The binder covers a patch on an HTH cro/C1-type domain-containing protein where a β-strand runs beside two helical segments. The strand offers backbone hydrogen bonds, hydrophobic side chains lie between strand and helices, and charged residues line the rim.

The target sequence is: MIDRPAQAGRYRHHRYRLAALFHHHHHNNHRETHHMTTTETAVEAPVEVYPPTYTEGLGELVRAHRMYLGLSQRDLAARLGMDRRDYQHIETGRDKCPPGLISKLDALSDEFAEQVDKVIAEAIASGGITIAVSNSGEPQDEWDRLVAGRAAIETDAEAPITLTIVGKQTTGRFAR

The starting binder is a nanobody: EVQLVESGGGLVQAGGSLRLSCVASGIINRDSRMAWYRQPPGNERDWVATISGSMMIYADSVKGRFTVSRDNAKNTLYLQMNSLEPEDTATYYCWDSYNDIWGQGTLVTVSS

Predicted complex (target, then binder):
């Protein structure tokens, strides 16, 4: 899911993903009406059969988003507005993934990718740039540091991105 | 109704230093992109430096000599310019991407 373009059907894909898990066109396309042999019994309410719980696989998908972003569990939980321990239990599969969390992670990953693309575009427009980043460890600084790092790795070879750390560079411009 | 006001420009000898300030007089997004541009006499406006969150991004022509910074408590963007050269002579403008507004500019003249 590193390169997941915004598809026209993403909005429908939330509901479509559930249908795709239960549906196979093979099963739906061969529906026929048969002669009924009716065993008249009391009609019970339909039993809803769900696939295996999403917790079994969704914790790994949640983790995959975090690994793509490069964030710690603490920093991602903070960005999601979640208690860190609650987040950890979801990621490990101990607790169920709440509705809407995957969509939030998709949006966050898209935001990250967009920010990376903007930095690369700036580098391309300038024929190369230098970015000073903060290594404070604060969550917002870590996000920006990750964006800059990803951009530096992914940029065009003709548009290099040089990374430095705030206050680590010595400059000696005694000219002229 | 945000306004940006640059200050700190002036005449300085080559090799000297100046610090420009850009004060915002309204609500700005403290994590948004703000930038310095400059317009040399008779030329188009050129990008100098950007601050985006905690990323400080520099054009190659100024890296190592200029430092952009922001004091969110004062709603102020700074540009520290060291080792100034005559080609740094320009009117310097502050830009805020969130509101898409510019300041009036402050003139920097570097004499040899």
């Amino acid at each position: 899911m590193i390169d997941r373009p915004a598809q026209a059907g993403r909005y429908r894909h939330h509901r479509y993903r559930l249908a795709a898990l239960f549906h196979h066109h093979h099963h739906n396309n061969h529906r026929e009406t048969h002669h009924m042999t009716t065993t008249e019994t009391a009609v019970e309410a339909p039993v809803e059969v769900y696939p295996p719980t999403y917790t079994e696989g969704l914790g790994e998908l949640v983790r995959a988003h975090r690994m793509y972003l490069g964030l710690s569990q603490r920093d991602l939980a903070a960005r999601l507005g979640m208690d860190r321990r609650d987040y950890q239990h979801i990621e490990t599969g101990r607790d169920k993934c709440p509705p809407g969390l995957i969509s939030k992670l998709d949006a966050l990953s898209d935001e990250f990718a967009e920010q990376v693309d903007k930095v690369i575009a700036e580098a391309i427009a300038s024929g190369g740039i230098t970015i000073a980043v903060s290594n404070s460890g604060e969550p917002q600084d870590e996000w920006d540091r990750l964006v800059a790092g990803r951009a530096a790795i992914e940029t065009d070879a003709e548009a290099p991105i040089t990374l430095t750390i705030v206050g680590k560079q010595t400059t000696g411009r005694f000219a002229r | 109704e945000v306004q940006l006001v640059e200050s700190g420009g002036g005449l300085v000898q080559a090799g000297g230093s100046l610090r420009l300030s850009c004060v915002a007089s309204g609500i700005i997004n403290r994590d948004s992109r703000m930038a310095w541009y400059r317009q040399p006499p008779g030329n188009e406006r050129d990008w100098v430096a950007t601050i985006s969150g905690s990323m400080m991004i520099y054009a190659d022509s100024v890296k190592g000599r200029f430092t952009v910074s922001r004091d969110n408590a004062k709603n102020t963007l700074y540009l520290q310019m060291n080792s100034l050269e005559p080609e740094d002579t320009a009117t310097y403008y502050c830009w805020d991407s969130y509101n898409d507004i510019w300041g009036q500019g402050t003139l920097v003249t570097v004499s040899s």

Residues are numbered sequentially along each chain, not by an antibody scheme. All structures and changes in binding are computed, and none is confirmed by measurement.

At the start, CDR2 makes most of the contacts. Binder M56 and Y58 pair with the backbone of target A132 and T130, while binder M55 and I57 rest on the hydrophobic patch. From CDR1, R33 forms a salt bridge with target E122. Each design is made from the best one so far, called the template.

The first design is D31N+I57R. Binder D31 grazes target Q140, and I57 lies against target I129 and I131. With D31N+I57R, predicted binding comes out far weaker than for the template. No reliable pose emerges. A charge placed against two isoleucines is a plausible cause, but the substitutions are not tested separately.

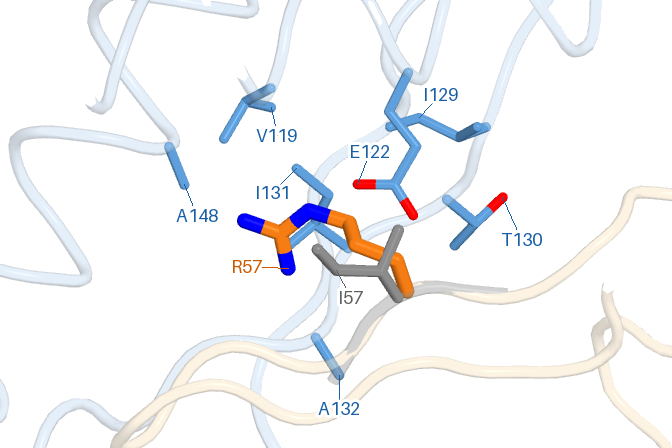
I57R overlaid on the template's pose near target I129 and I131, with the old side chain gray, the new one orange and target residues blue. Each close-up shows one of several predicted models, with close polar atoms joined by dashes; only those that persist from model to model count as bonds in the text.

In G53R+M55Q, the original glycine brushes target D144, and the methionine nestles among target V119, I131, D144, V147 and A148. Introduced into the binder, the pair gives a computed affinity that is severely compromised. The complex cannot be modelled with confidence. Glutamine may be too polar for this pocket, arginine may be too bulky for the glycine's place, or both.

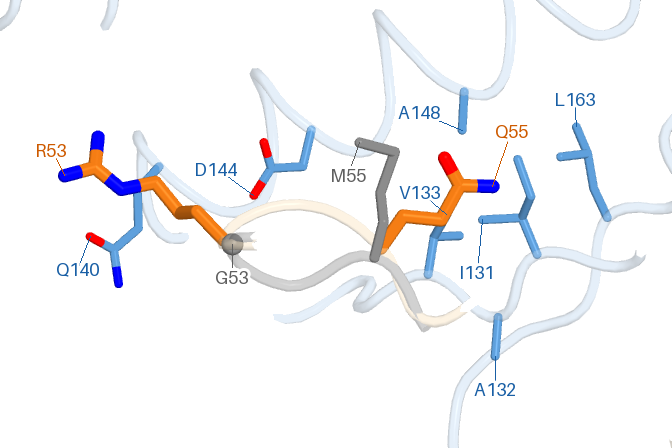
G53R+M55Q overlaid on the template's pose, with target I131, D144 and A148.

S52K changes a CDR2 serine that lightly touches target D144. The predicted consequence is strengthened binding, and S52K enters the template. The lysine only skims target Q115 and D144, so direct contacts do not explain the gain, though attraction to the acidic rim may contribute.

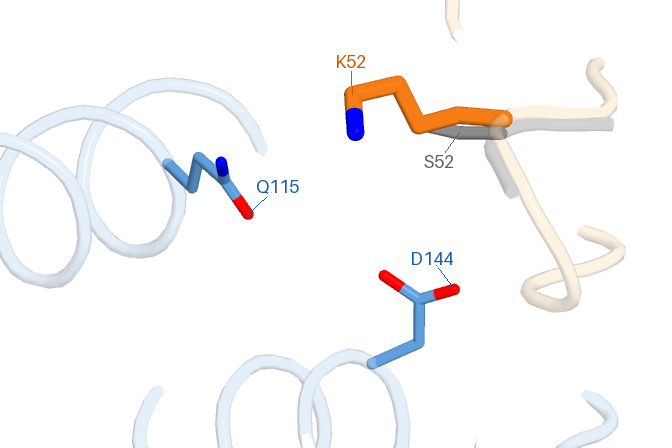
S52K beside target Q115 and D144.

S54T adds a methyl group to a binder serine that hydrogen-bonds to target D141 and D144. Modelled in complex with the target, the variant is seemingly a weaker binder. Threonine keeps the bonds to D144 and leans on target S134, but loses D141, and binder T50 loses its hydrogen bond to target E122. The branched side chain may nudge the loop out of position.

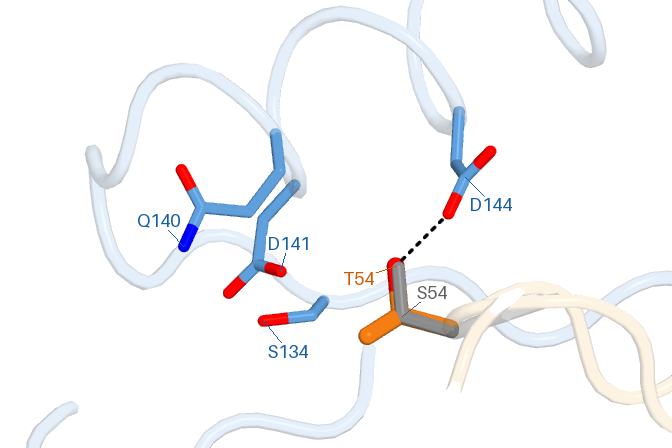
S54T with target S134, D141 and D144.

D31Y replaces a CDR1 aspartate that has no lasting target contact in this template. The complex bearing D31Y is predicted to be far looser. It yields no dependable pose, so contacts cannot explain the loss.

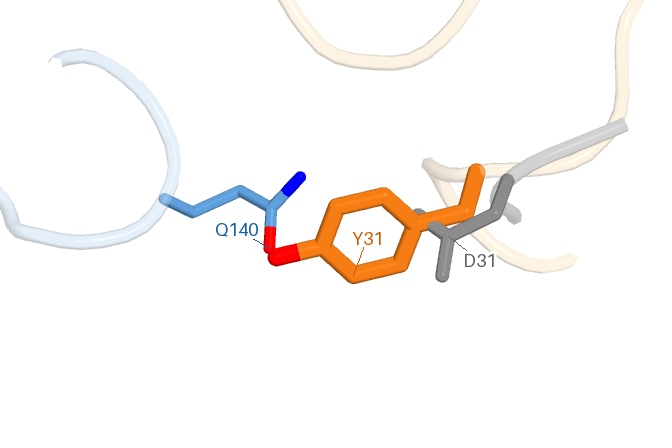
D31Y overlaid on the template's pose, near target Q140.

K52P+M56L alters the lysine that skims target Q115 and D144, and the methionine that pairs with target A132 and rests against A132 and V166. With both, computed binding comes out much weaker than for the template. The binder's placement is uncertain. Proline removes a backbone NH and restricts the chain, which could distort CDR2.

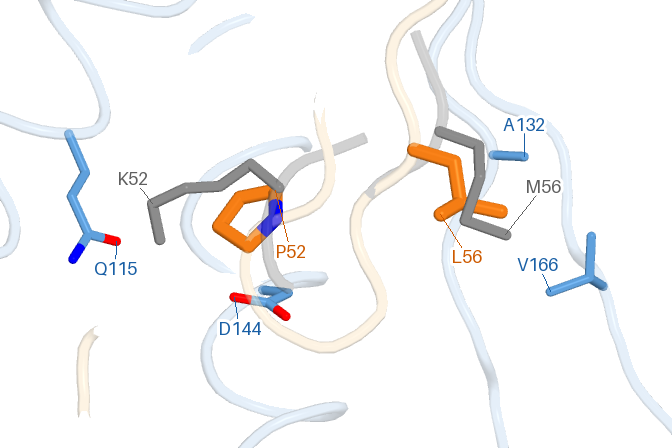
K52P+M56L with target Q115, A132, D144 and V166.

M56L+S97D combines the same methionine substitution with a change to a CDR3 serine that has no steady partner. Together they give a predicted affinity that is improved, and both are carried forward. L56 keeps the backbone bond to target A132 and the contact with V166. D97 forms a salt bridge with target K118, against which binder R33 now also rests. The new charge pair is a plausible source of the gain, although neither substitution is isolated. Since leucine is tolerated here, proline is the likelier cause of the previous loss.

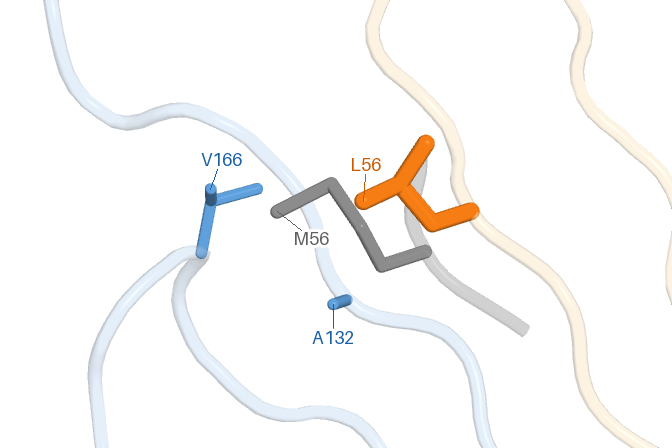
M56L against target A132 and V166.

S54G+I57L removes the hydroxyl that bonds to target D141 and D144, and reshapes the side chain lying on target I129 and I131. The computed consequence is greatly weakened binding. G54 makes backbone bonds to target S134 and D144, and L57 still meets both isoleucines, but binder T50 loses target E122. Lost side-chain hydrogen bonds, a more flexible loop and a poorer leucine fit could each contribute.

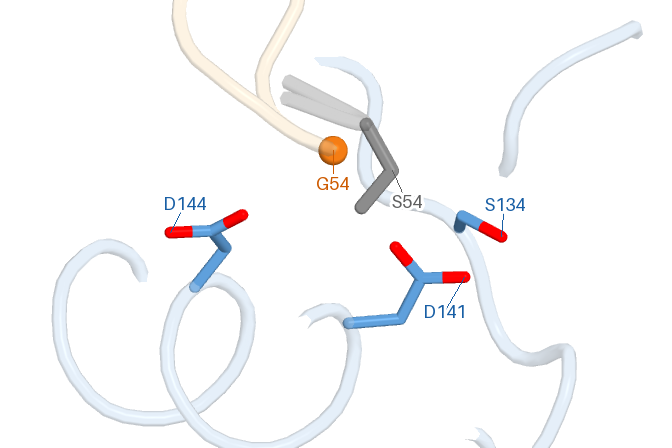
S54G with target S134, D141 and D144.

R30K+L56Y touches two loops. Binder R30 lies against target Q140 and forms salt bridges with D141 and D144, while L56 meets target A132 and V166. The modelled variant appears to be a weaker binder. Y56 keeps the backbone pairing and contacts both neighbors, whereas K30 holds no steady contact. This suggests that charge alone cannot replace arginine's reach and branched tip.

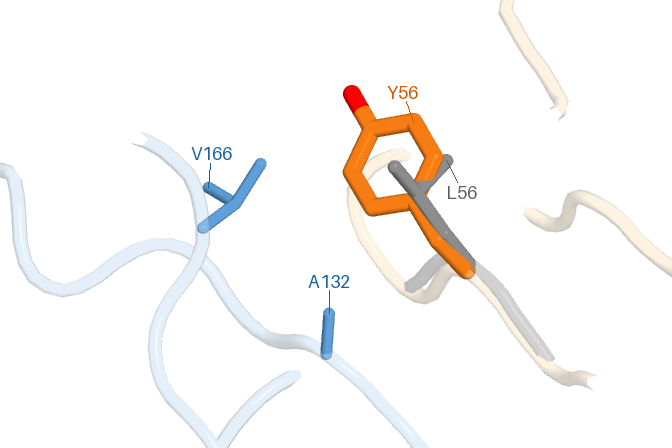
L56Y against target A132 and V166.

T50I+D97L puts hydrophobic side chains where the binder hydrogen-bonds to target E122 and forms a salt bridge with target K118. The resulting complex is expected to be far looser than the template's. No trustworthy pose is found. Probably the two charged helix residues are poorly served by nonpolar neighbors, though their shares of the loss are unknown.

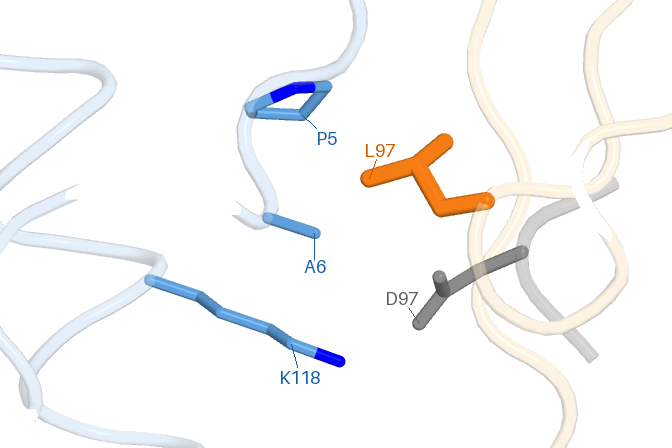
D97L overlaid on the template's pose, with target P5, A6 and K118.

D31Y is tried again in the present template, where the aspartate grazes target Q140. With D31Y, predicted binding comes out far weaker. The tyrosine finds no stable partner, and neighboring binder R30 loses its contact with target Q140 and its salt bridge with D144. The aspartate may therefore help indirectly, by positioning R30.

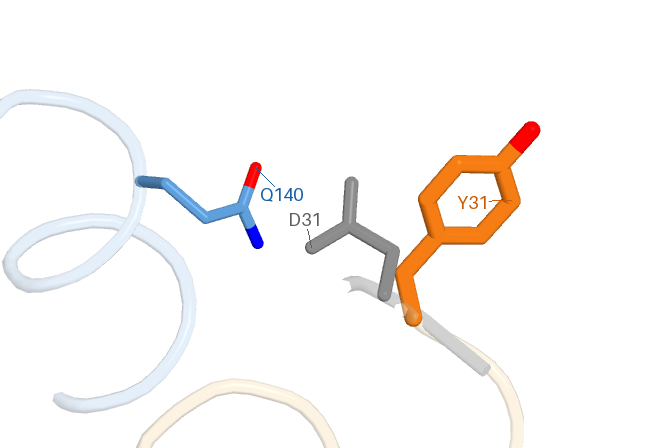
D31Y near target Q140.

R30E+W95L reverses the charge facing target D141 and D144, and shrinks a CDR3 tryptophan that rests on target R4. Introduced into the binder, the pair gives a modelled affinity that is compromised. Neither new residue keeps a contact, and binder D97 loses its salt bridge with target K118. Glutamate is probably repelled by the aspartates, and the smaller residue at 95 may unsettle CDR3.

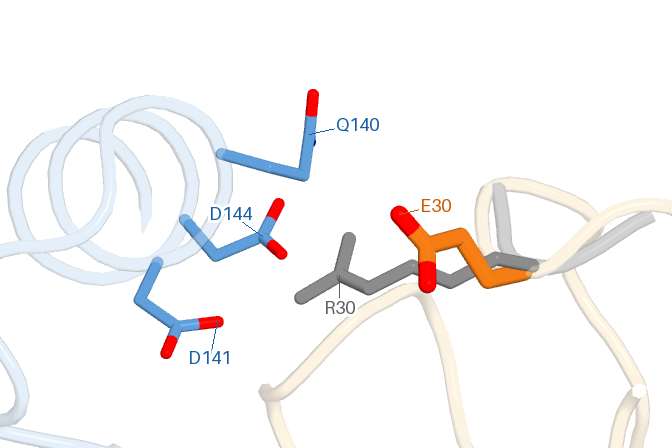
R30E with target Q140, D141 and D144.

Y58N replaces a tyrosine whose backbone pairs with target T130. The predicted consequence is strengthened binding, and Y58N joins the template. Asparagine keeps the pairing, but the pose shifts. Binder framework residue D60 now rests on target G128 and hydrogen-bonds to the backbones of G128 and I129. Removing the ring may let the binder settle along more of the strand.

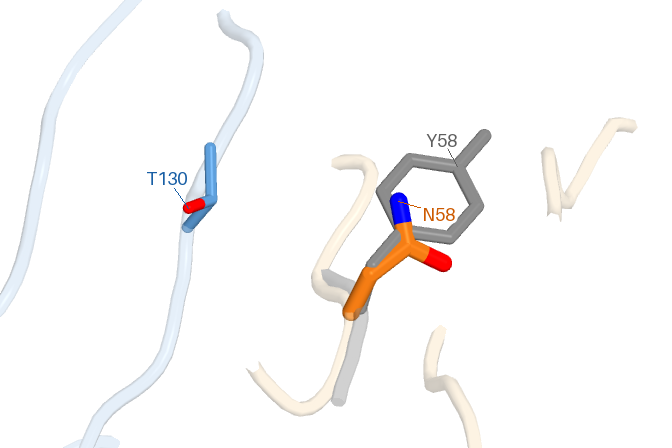
Y58N beside target T130.

S54N+N58G changes the serine bonded to target D141 and D144 and the asparagine paired with target T130. Modelled with the target, this variant seemingly binds more weakly. G58 retains the pairing, but N54 bonds only to D141. Binder R30 loses target Q140 and D144, and binder M55 trades target V119 for V133. The longer side chain at 54 may disturb the network around D144, although glycine could also loosen the strand.

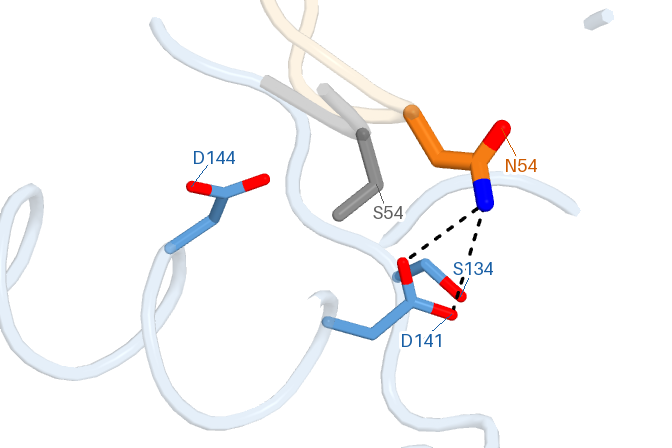
S54N with target S134, D141 and D144.

S32G+S54N repeats the change facing those aspartates and alters a CDR1 serine with no persistent target contact. The complex is predicted to be much looser than the template's. Without a credible pose, the cause is unclear. A more flexible CDR1 might compound the loss of S54.

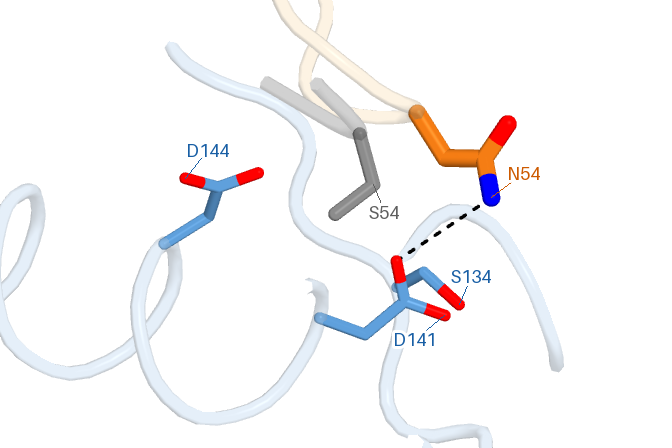
S54N near target S134, D141 and D144.

K52S restores the starting serine in place of a lysine that now forms a salt bridge with target D144. With K52S, computed binding comes out about equal, and the template keeps its lysine. Serine only brushes D144. Binder R30 loses its bridge to D144, M55 its contact with target V119, and D60 its bond to target I129. These losses do not explain the unchanged outcome, and lysine's earlier advantage may depend on its surroundings.

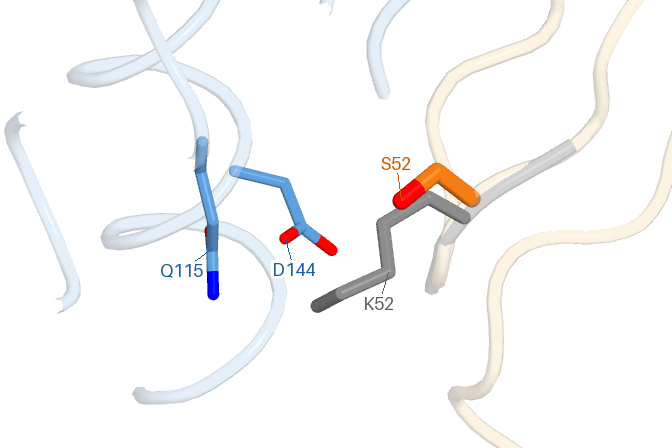
K52S beside target Q115 and D144.

The best design carries S52K+M56L+Y58N+S97D. It has a confidently modelled interface and is predicted to bind far better than the start.

Its sequence is: EVQLVESGGGLVQAGGSLRLSCVASGIINRDSRMAWYRQPPGNERDWVATIKGSMLINADSVKGRFTVSRDNAKNTLYLQMNSLEPEDTATYYCWDDYNDIWGQGTLVTVSS

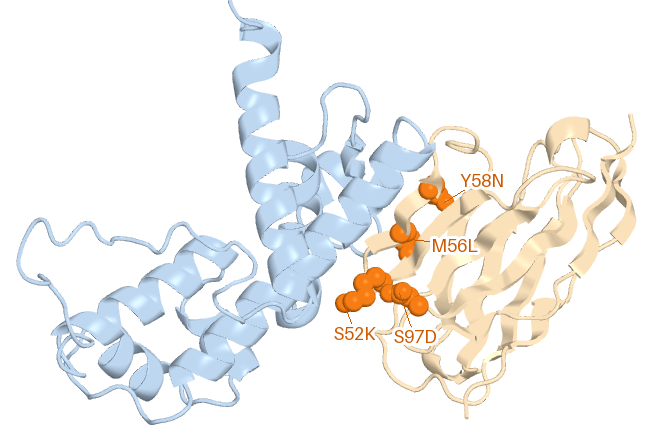
The final complex, with the target pale blue, the binder pale orange and side chains that differ from the start as orange spheres.

Against this target, the predictions favor a binder that pairs its backbone with target A132, T130 and G128 through positions 56, 58 and 60. Leucine serves at 56, and asparagine is preferred to tyrosine at 58. Alongside, hydrophobic binder M55, I57 and W47 cover the patch around target V119, I129 and I131.

At the rim, they favor complementary polar groups: arginine at 30 and serine at 54 for target D141 and D144, arginine at 33 and threonine at 50 for target E122, and aspartate at 97 for target K118. Position 52 accepts lysine or serine in the final setting.

The clearest things to avoid are tyrosine at 31 and threonine at 54, each unfavorable alone. Paired substitutions also argue, less directly, against polar residues at 55 or 57, hydrophobic ones at 50 or 97, proline at 52, bulk at 53, and giving up R30 or S54.